# Shaping a minibinder for the VPS9 domain of Ras and Rab interactor 2

A tyrosine flanked by a glycine and another tyrosine marks this site on the VPS9 domain of human Ras and Rab interactor 2. It projects from a helix, offering a ring to lean on and a hydroxyl group for hydrogen bonding.

Target sequence: DGSWKQLKENLQLVRQRNPQELGVFAPTPDFVDVEKIKVKFMTMQKMYSPEKKVMLLLRVCKLIYTVMENNSGRMYGADDFLPVLTYVIAQCDMLELDTEIEYMMELLDPSLLHGEGGYYLTSAYGALSLIKNFQEEQAA

Starting minibinder, 91 residues: NRNERPVQVLAIVIQDKKDPGKYTIVIAIDTPERRVIKILEGVRPKSVQEIIEKIREEALKVLPDYDINVEIIEKGGKIKQVIVRPKNKND

Predicted complex (target, then binder):
């Protein structure tokens, strides 16, 4: 299966870029926060309920927004958040997260997808998509 | 400005794995007042331009005072990225 090899390669390429190259213009979580986030994603893998997975994703996303806002003194939206989330996911270096995001997108109750969970899940899906396509964007 | 959420729109297009002509379009919208999600399921567009139009139409329902520019980046016949740029008509 070539998709996992490509994702692994793309993760390493993204990890090697400075944040500005990813479009990051807001503060990012530090190493300690990234390790906490990685633990939450690892816990997510052990869950079966897409609803519980989404709640953990919400906690991760809200932590990241808090870091961005507290360290800058301004508020941000999804366009500013997406590059930061992409950076954080790459720093976590977890191939399995792609499977988790796909699982949630496919199986989450539509009523929850239309709420707050869907908002943050959209950003997570977008971040994974940017990583998957990283080399392709530069080849254009 | 620093105490006010910016107006931003994030859109993604998800192709159904079992039905390649079928898409879900997810649009996350930020305004100073709220965060909104719009989801269009079971969309069967005849062209990328139709997807652009649907994203623009849904964003305008939340942001009627804006011009909404939508760009889709394709590679290998697949949608790789959606870029949405709202601009207040009064700016």
């Amino acid at each position: 299966d070539g998709s996992w090899k490509q994702l692994k390669e793309n993760l390493q390429l993204v990890r090697q870029r400075n944040p500005q190259e990813l479009g990051v213009f807001a503060p990012t979580p530090d190493f300690v926060d990234v390790e906490k986030i990685k633990v939450k994603f690892m816990t997510m893998q052990k869950m079966y309920s897409p609803e519980k997975k989404v709640m953990l994703l919400l906690r991760v996303c809200k932590l990241i927004y808090t870091v961005m806002e507290n360290n800058s003194g301004r508020m941000y939206g999804a366009d500013d958040f997406l590059p930061v989330l992409t950076y954080v996911i790459a720093q976590c270096d977890m191939l399995e997260l792609d499977t988790e995001i796909e699982y949630m997108m496919e199986l989450l109750d539509p009523s929850l997808l239309h709420g707050e969970g869907g908002y943050y899940l959209t950003s997570a899906y977008g971040a994974l998509s940017l990583i998957k396509n990283f080399q392709e964007e530069q080849a254009a | 400005n620093r105490n006010e959420r910016p107006v931003q729109v994030l859109a993604i297009v998800i192709q159904d794995k079992k039905d390649p002509g079928k898409y879900t379009i997810v649009i996350a919208i930020d305004t100073p007042e709220r965060r909104v999600i719009k989801i269009l399921e079971g969309v069967r567009p005849k062209s990328v331009q139709e997807i652009i139009e649907k994203i623009r139409e849904e964003a305008l329902k939340v942001l009627p005072d804006y011009d909404i520019n939508v760009e889709i980046i394709e590679k290998g016949g697949k949608i790789k990225q959606v870029i949405v740029r709202p601009k207040n008509k009064n700016d």

That tyrosine is the target's Tyr119. The binder lays β-strands across its helix, reaching the target's Gly77 to Asp80 on one side and Tyr125 on the other. Nothing here has been assayed: the structures and all effects on binding are a model's predictions. Each design mutates the best design so far, and the contacts given for a binder residue are always with target residues.

## Design 1: Ile37→Phe

Binder Ile37, on strand 3, rests against the target's His114, Gly115 and Gly118. With phenylalanine here, the design is predicted to bind much more weakly. No reliable complex emerges. Glycines leave the target's backbone exposed, and a rigid ring probably finds too little room against it.

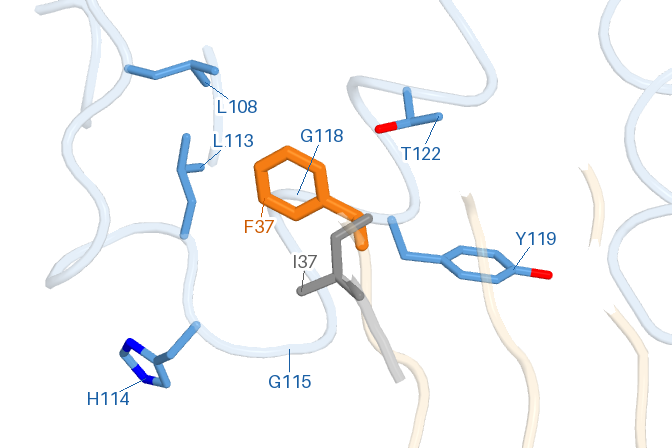
Ile37→Phe near target His114, Gly115 and Gly118, with the old side chain gray, the new one orange and target residues blue. Dashes in these pictures mark polar contacts in a single prediction; the description keeps to bonds found in a majority of the models.

## Design 2: Gln8→Trp, Asp30→Leu and Arg35→Tyr

Gln8, on strand 1, hydrogen-bonds to the target backbone from Gly77 to Asp80. Asp30, on strand 2, bonds to Ala78 and Tyr119, and Arg35, on strand 3, to Tyr119 and Tyr120. The triple mutant is expected to be a far weaker binder. Its placement is uncertain, plausibly because so much of the polar network disappears at once.

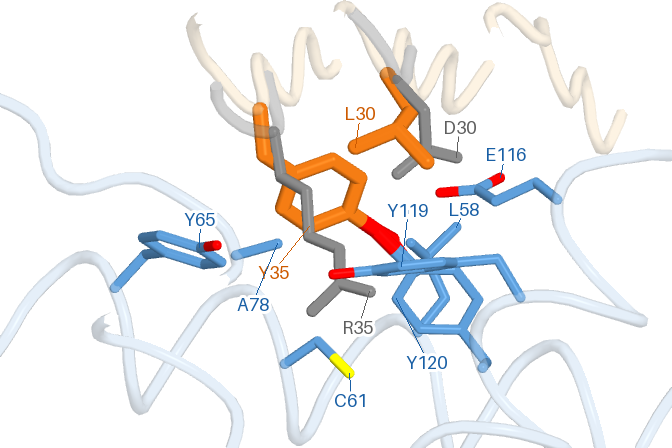
Arg35→Tyr and Asp30→Leu near target Tyr65, Ala78 and Tyr119, with the old binder overlaid on the new pose.

## Design 3: Ile14→Lys

Ile14, on strand 1, touches the target's Tyr125. Lysine in its place is predicted to be strongly deleterious. The new contacts cannot be assigned, but in this background the binder may depend on isoleucine's nonpolar contact.

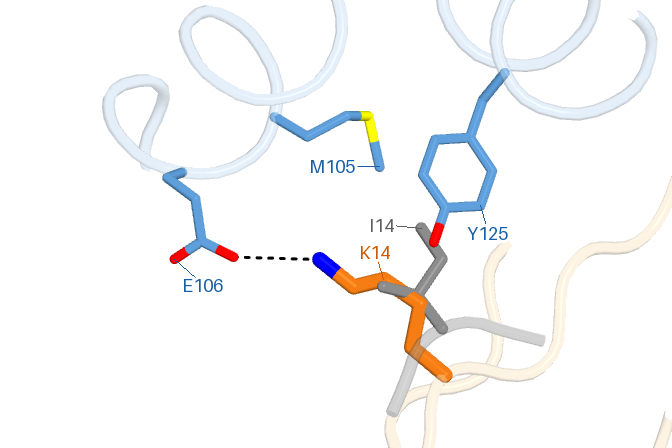
Ile14→Lys beside target Met105, Glu106 and Tyr125.

## Design 4: Val26→Phe and Glu41→Lys

Val26, on strand 2, contacts the target's Thr122, while Glu41, on strand 3, only grazes Leu113. This design is predicted to bind much more tightly, and both mutations are carried forward. Phe26 keeps Thr122 and also reaches Met105 and Leu113, whereas Lys41 finds no lasting partner. The ring probably helps by covering a hydrophobic patch beyond valine's reach, although neither mutation is tested alone.

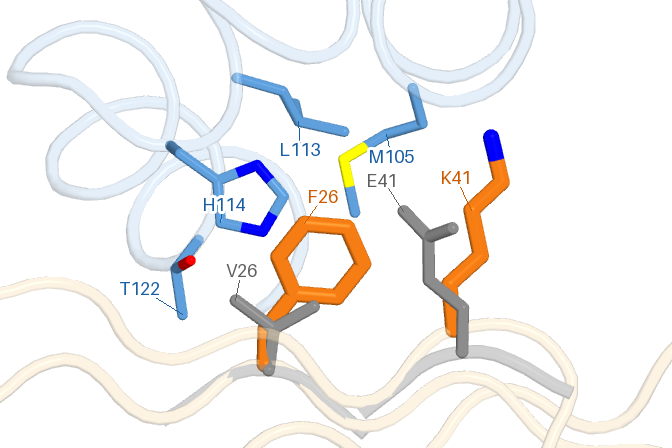
Val26→Phe and Glu41→Lys with target Met105, Leu113 and Thr122.

## Design 5: Arg5→Phe, Ile29→Leu and Ile37→Tyr

Arg5, in the binder's opening loop, lies against the target's Met75. Ile29 brushes Tyr119, and Ile37 contacts His114, Gly115, Gly118 and Tyr119. Together the mutations are predicted to be highly deleterious. Phe5 and Leu29 keep similar contacts, while Tyr37 leaves His114 and Gly115 and bonds to the Leu113 backbone. Binder Arg2 and Arg35 lose hydrogen bonds to Met75 and Tyr119, respectively, suggesting that bulk at position 37 shifts the binder.

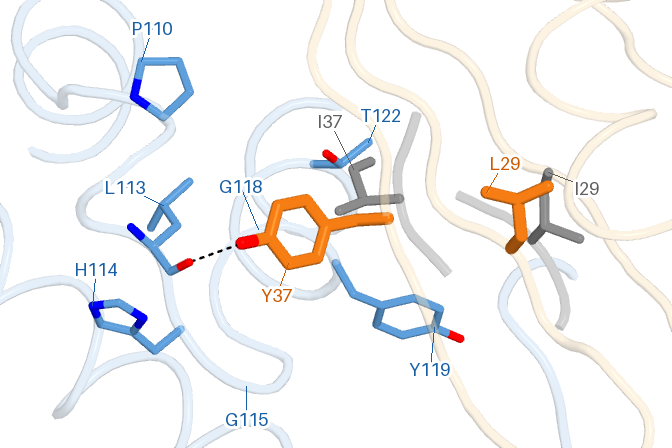
Ile37→Tyr and Ile29→Leu near target Leu113, Gly118 and Tyr119.

## Design 6: Asn3→Thr, Gln8→Glu and Lys80→Thr

Binder Asn3 and Lys80 only skim the target, whereas Gln8 bonds to its backbone and to its Asp80 side chain. The result is expected to be a much weaker binder, and its position is unresolved. Glutamate is the likeliest cause: it lacks glutamine's hydrogen-bond donor and brings negative charge toward the target's Asp79 and Asp80.

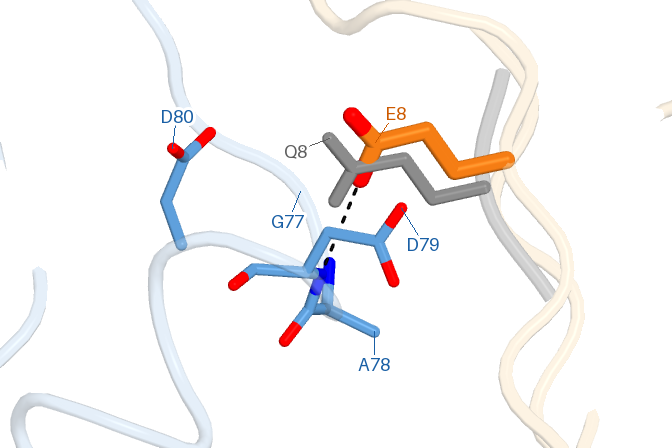
Gln8→Glu beside target Gly77, Ala78, Asp79 and Asp80.

## Design 7: Phe26→Leu, Asp30→Phe and Ile37→Leu

Phe26 covers the target's Met105 patch, Asp30 links Ala78 and Tyr119, and Ile37 faces Gly115 and Gly118. With all three replaced, the binder is predicted to bind far more weakly. No dependable structure results. Reduced hydrophobic coverage and lost hydrogen bonds could both contribute.

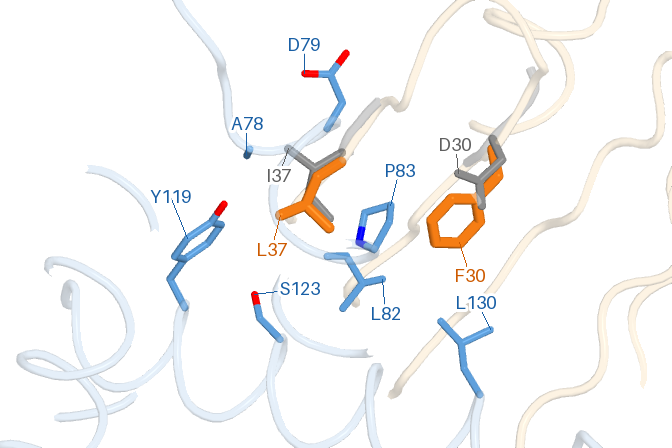
Ile37→Leu and Asp30→Phe near target Ala78, Leu82 and Tyr119, with the old binder overlaid on the new pose.

## Design 8: Gln8→Glu and Ile12→Phe

On strand 1, Gln8 engages the target's Gly77 to Asp80, and Ile12 contacts Thr122 and Tyr125. The pair of mutations is predicted to be strongly deleterious. The geometry is uncertain, but Glu8 is shared with design 6, which adds to the suspicion of charge repulsion.

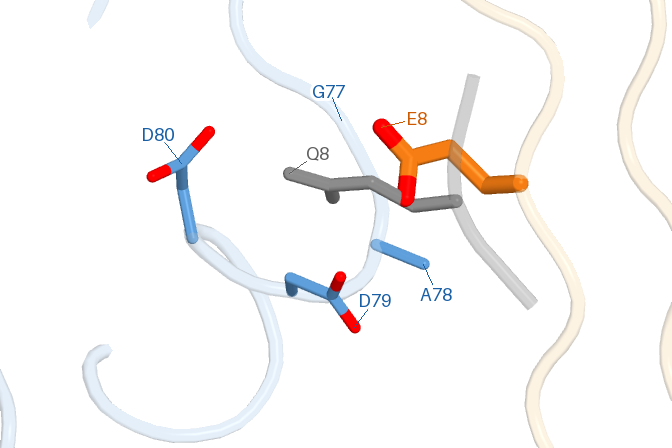
Gln8→Glu with the target segment from Gly77 to Asp80.

## Design 9: Glu4→Ile, Pro6→Leu and Lys75→Gln

Binder Pro6 sits against the target's Tyr76, while Glu4 and Lys75 make only glancing contact with the target's Met75 and Gln135. This variant is expected to be a far weaker binder. It cannot be placed reliably, so contacts offer no explanation, though proline's rigidity may help shape the opening loop.

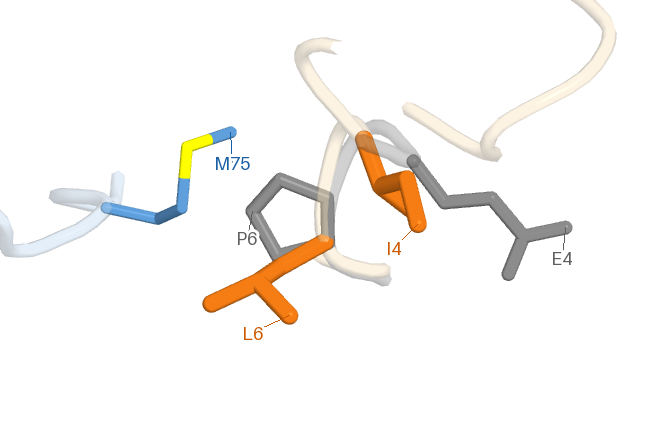
Pro6→Leu and Glu4→Ile near target Met75, with the old binder overlaid on the new pose.

## Design 10: Arg35→Leu

In the best design so far, Arg35 lies along the target's Tyr65 and Tyr119, forms a salt bridge with Glu69, and hydrogen-bonds to Tyr119, Tyr120 and the Tyr76 backbone. The leucine variant is predicted to bind much more weakly. It has no well-defined binding mode, probably because a short, neutral side chain supplies none of those polar interactions.

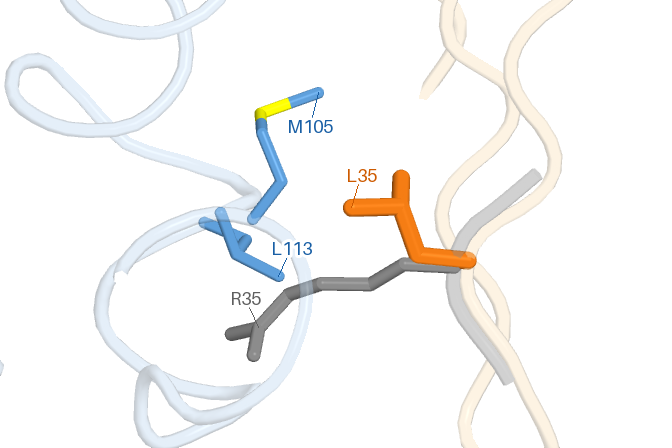
Arg35→Leu near target Met105 and Leu113, with the old binder overlaid on the new pose.

## Design 11: Asn3→Tyr and Ile14→Phe

Asn3 lightly touches the target's Gly73 and Met75, and Ile14 leans on Tyr125. These mutations are predicted to be deleterious, though less severely than Arg35→Leu. Tyr3 stays peripheral, Phe14 adds contact with Met105, and binder Ala28 loses contact with Thr122. The contacts do not clearly explain the decline.

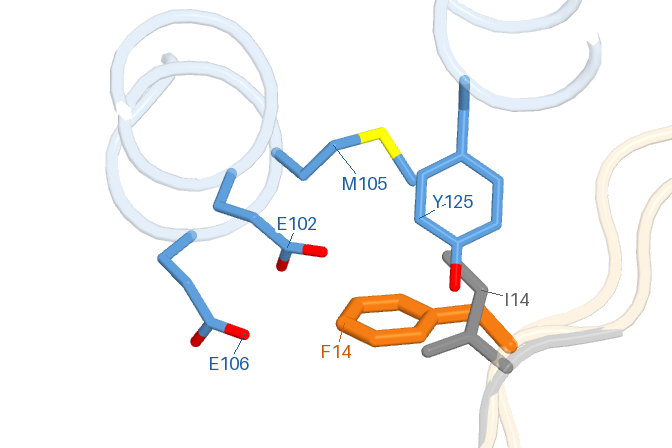
Ile14→Phe among target Glu102, Met105, Glu106 and Tyr125.

## Design 12: Arg2→Pro, Ile14→Lys and Lys38→Val

Arg2 touches the target's Arg74 and pairs with the Met75 backbone. Ile14 contacts Tyr125, and Lys38, on strand 3, has no regular partner. The combination is predicted to bind more tightly and becomes the best design so far.

Lys14 lies along Met105 and Tyr125 and forms a salt bridge with Glu102, while Pro2 and Val38 make no persistent contact. Yet Ile14→Lys alone is strongly unfavorable in design 3. Its effect may depend on Phe26 or the other changed residues, or its companions may outweigh a cost.

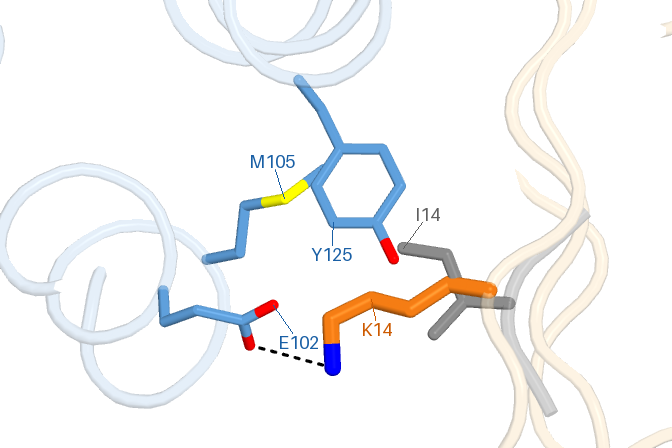
Ile14→Lys with target Glu102, Met105 and Tyr125.

## Design 13: Gln8→Phe and Lys14→Asp

Gln8 hydrogen-bonds to the target's Gly77 to Asp80, and Lys14 pairs with Glu102. The double mutant is expected to be a much weaker binder. Phe8 touches Ala78 and Asp79 without hydrogen bonding, and Asp14 puts a negative charge near Glu102. Binder Leu10 also loses contact with Ala78 and Ser123. Both mutations plausibly contribute.

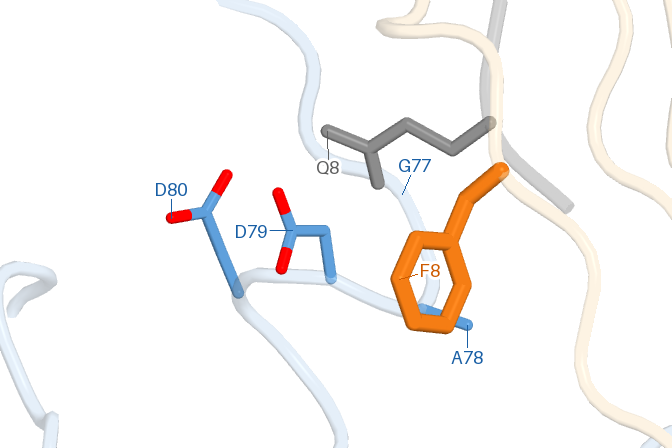
Gln8→Phe beside target Gly77, Ala78, Asp79 and Asp80.

## Design 14: Ile37→Gly

This mutation removes the side chain lying against the target's His114, Gly115, Gly118 and Tyr119. It is predicted to be beneficial and is kept. Gly37 forms a backbone-to-backbone hydrogen bond with Gly115. Binder Leu10 now reaches Leu82 and Phe26 reaches Tyr125, while Gln8 rearranges its hydrogen bonds. Glycine probably lets strand 3 approach more closely, which fits the poor showing of designs with phenylalanine, tyrosine or leucine here.

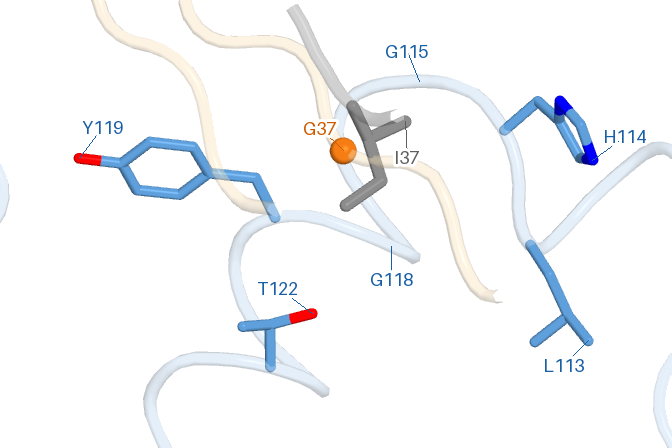
Ile37→Gly near target His114, Gly115, Gly118 and Tyr119.

## Design 15: Ile12→Phe, Asp30→Tyr and Val38→Leu

Ile12 touches the target's Tyr125, Asp30 bonds to Ala78 and Tyr119, and Val38 grazes Leu113, His114 and Thr122. The set is predicted to be about neutral and is not retained. Phe12 adds Thr122 and Gly126, and Leu38 settles against His114. Tyr30 nestles among Tyr65, Tyr76 and Tyr119 and bonds to the Tyr76 backbone. These gains may be offset by losing aspartate's hydrogen bonds and rearranging the opening loop's contacts.

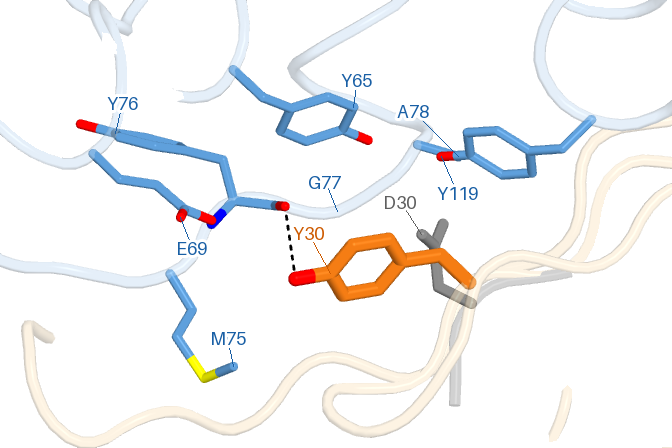
Asp30→Tyr among target Tyr65, Tyr76, Gly77 and Tyr119.

## What this target wants from a binder

Design 14 is the best overall and is predicted to bind much more tightly than the start. It carries Arg2→Pro, Ile14→Lys, Val26→Phe, Ile37→Gly, Lys38→Val and Glu41→Lys.

Final sequence: NPNERPVQVLAIVKQDKKDPGKYTIFIAIDTPERRVGVILKGVRPKSVQEIIEKIREEALKVLPDYDINVEIIEKGGKIKQVIVRPKNKND

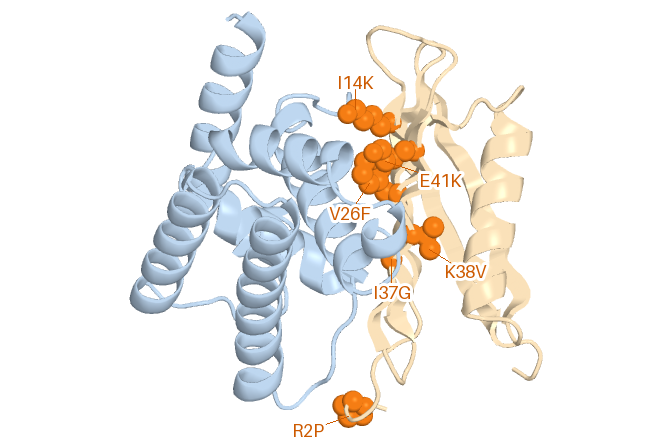
The final complex, with the target pale blue, the binder pale orange and side chains that differ from the start as orange spheres.

The predictions favor a polar network beside a hydrophobic patch. On the binder, glutamine at 8 suits the backbone around the target's Asp79, and arginine at 35 suits Glu69 and the nearby tyrosines. Aspartate at 30 bonds to the target's Tyr119, though tyrosine is tolerated in one combination. Phenylalanine at 26 covers the target's Met105, Thr122 and Tyr125, supported by nonpolar binder residues at 10, 12, 28 and 39. Glycine at 37 allows backbone contact with the target, and proline at 6 rests on its Tyr76. Lysine at 14 is acceptable only in some backgrounds.

The predictions argue against bulk at binder position 37 and against replacing Arg35 with leucine. Less directly, they also disfavor negative charge at 8 or 14, where the target is already acidic.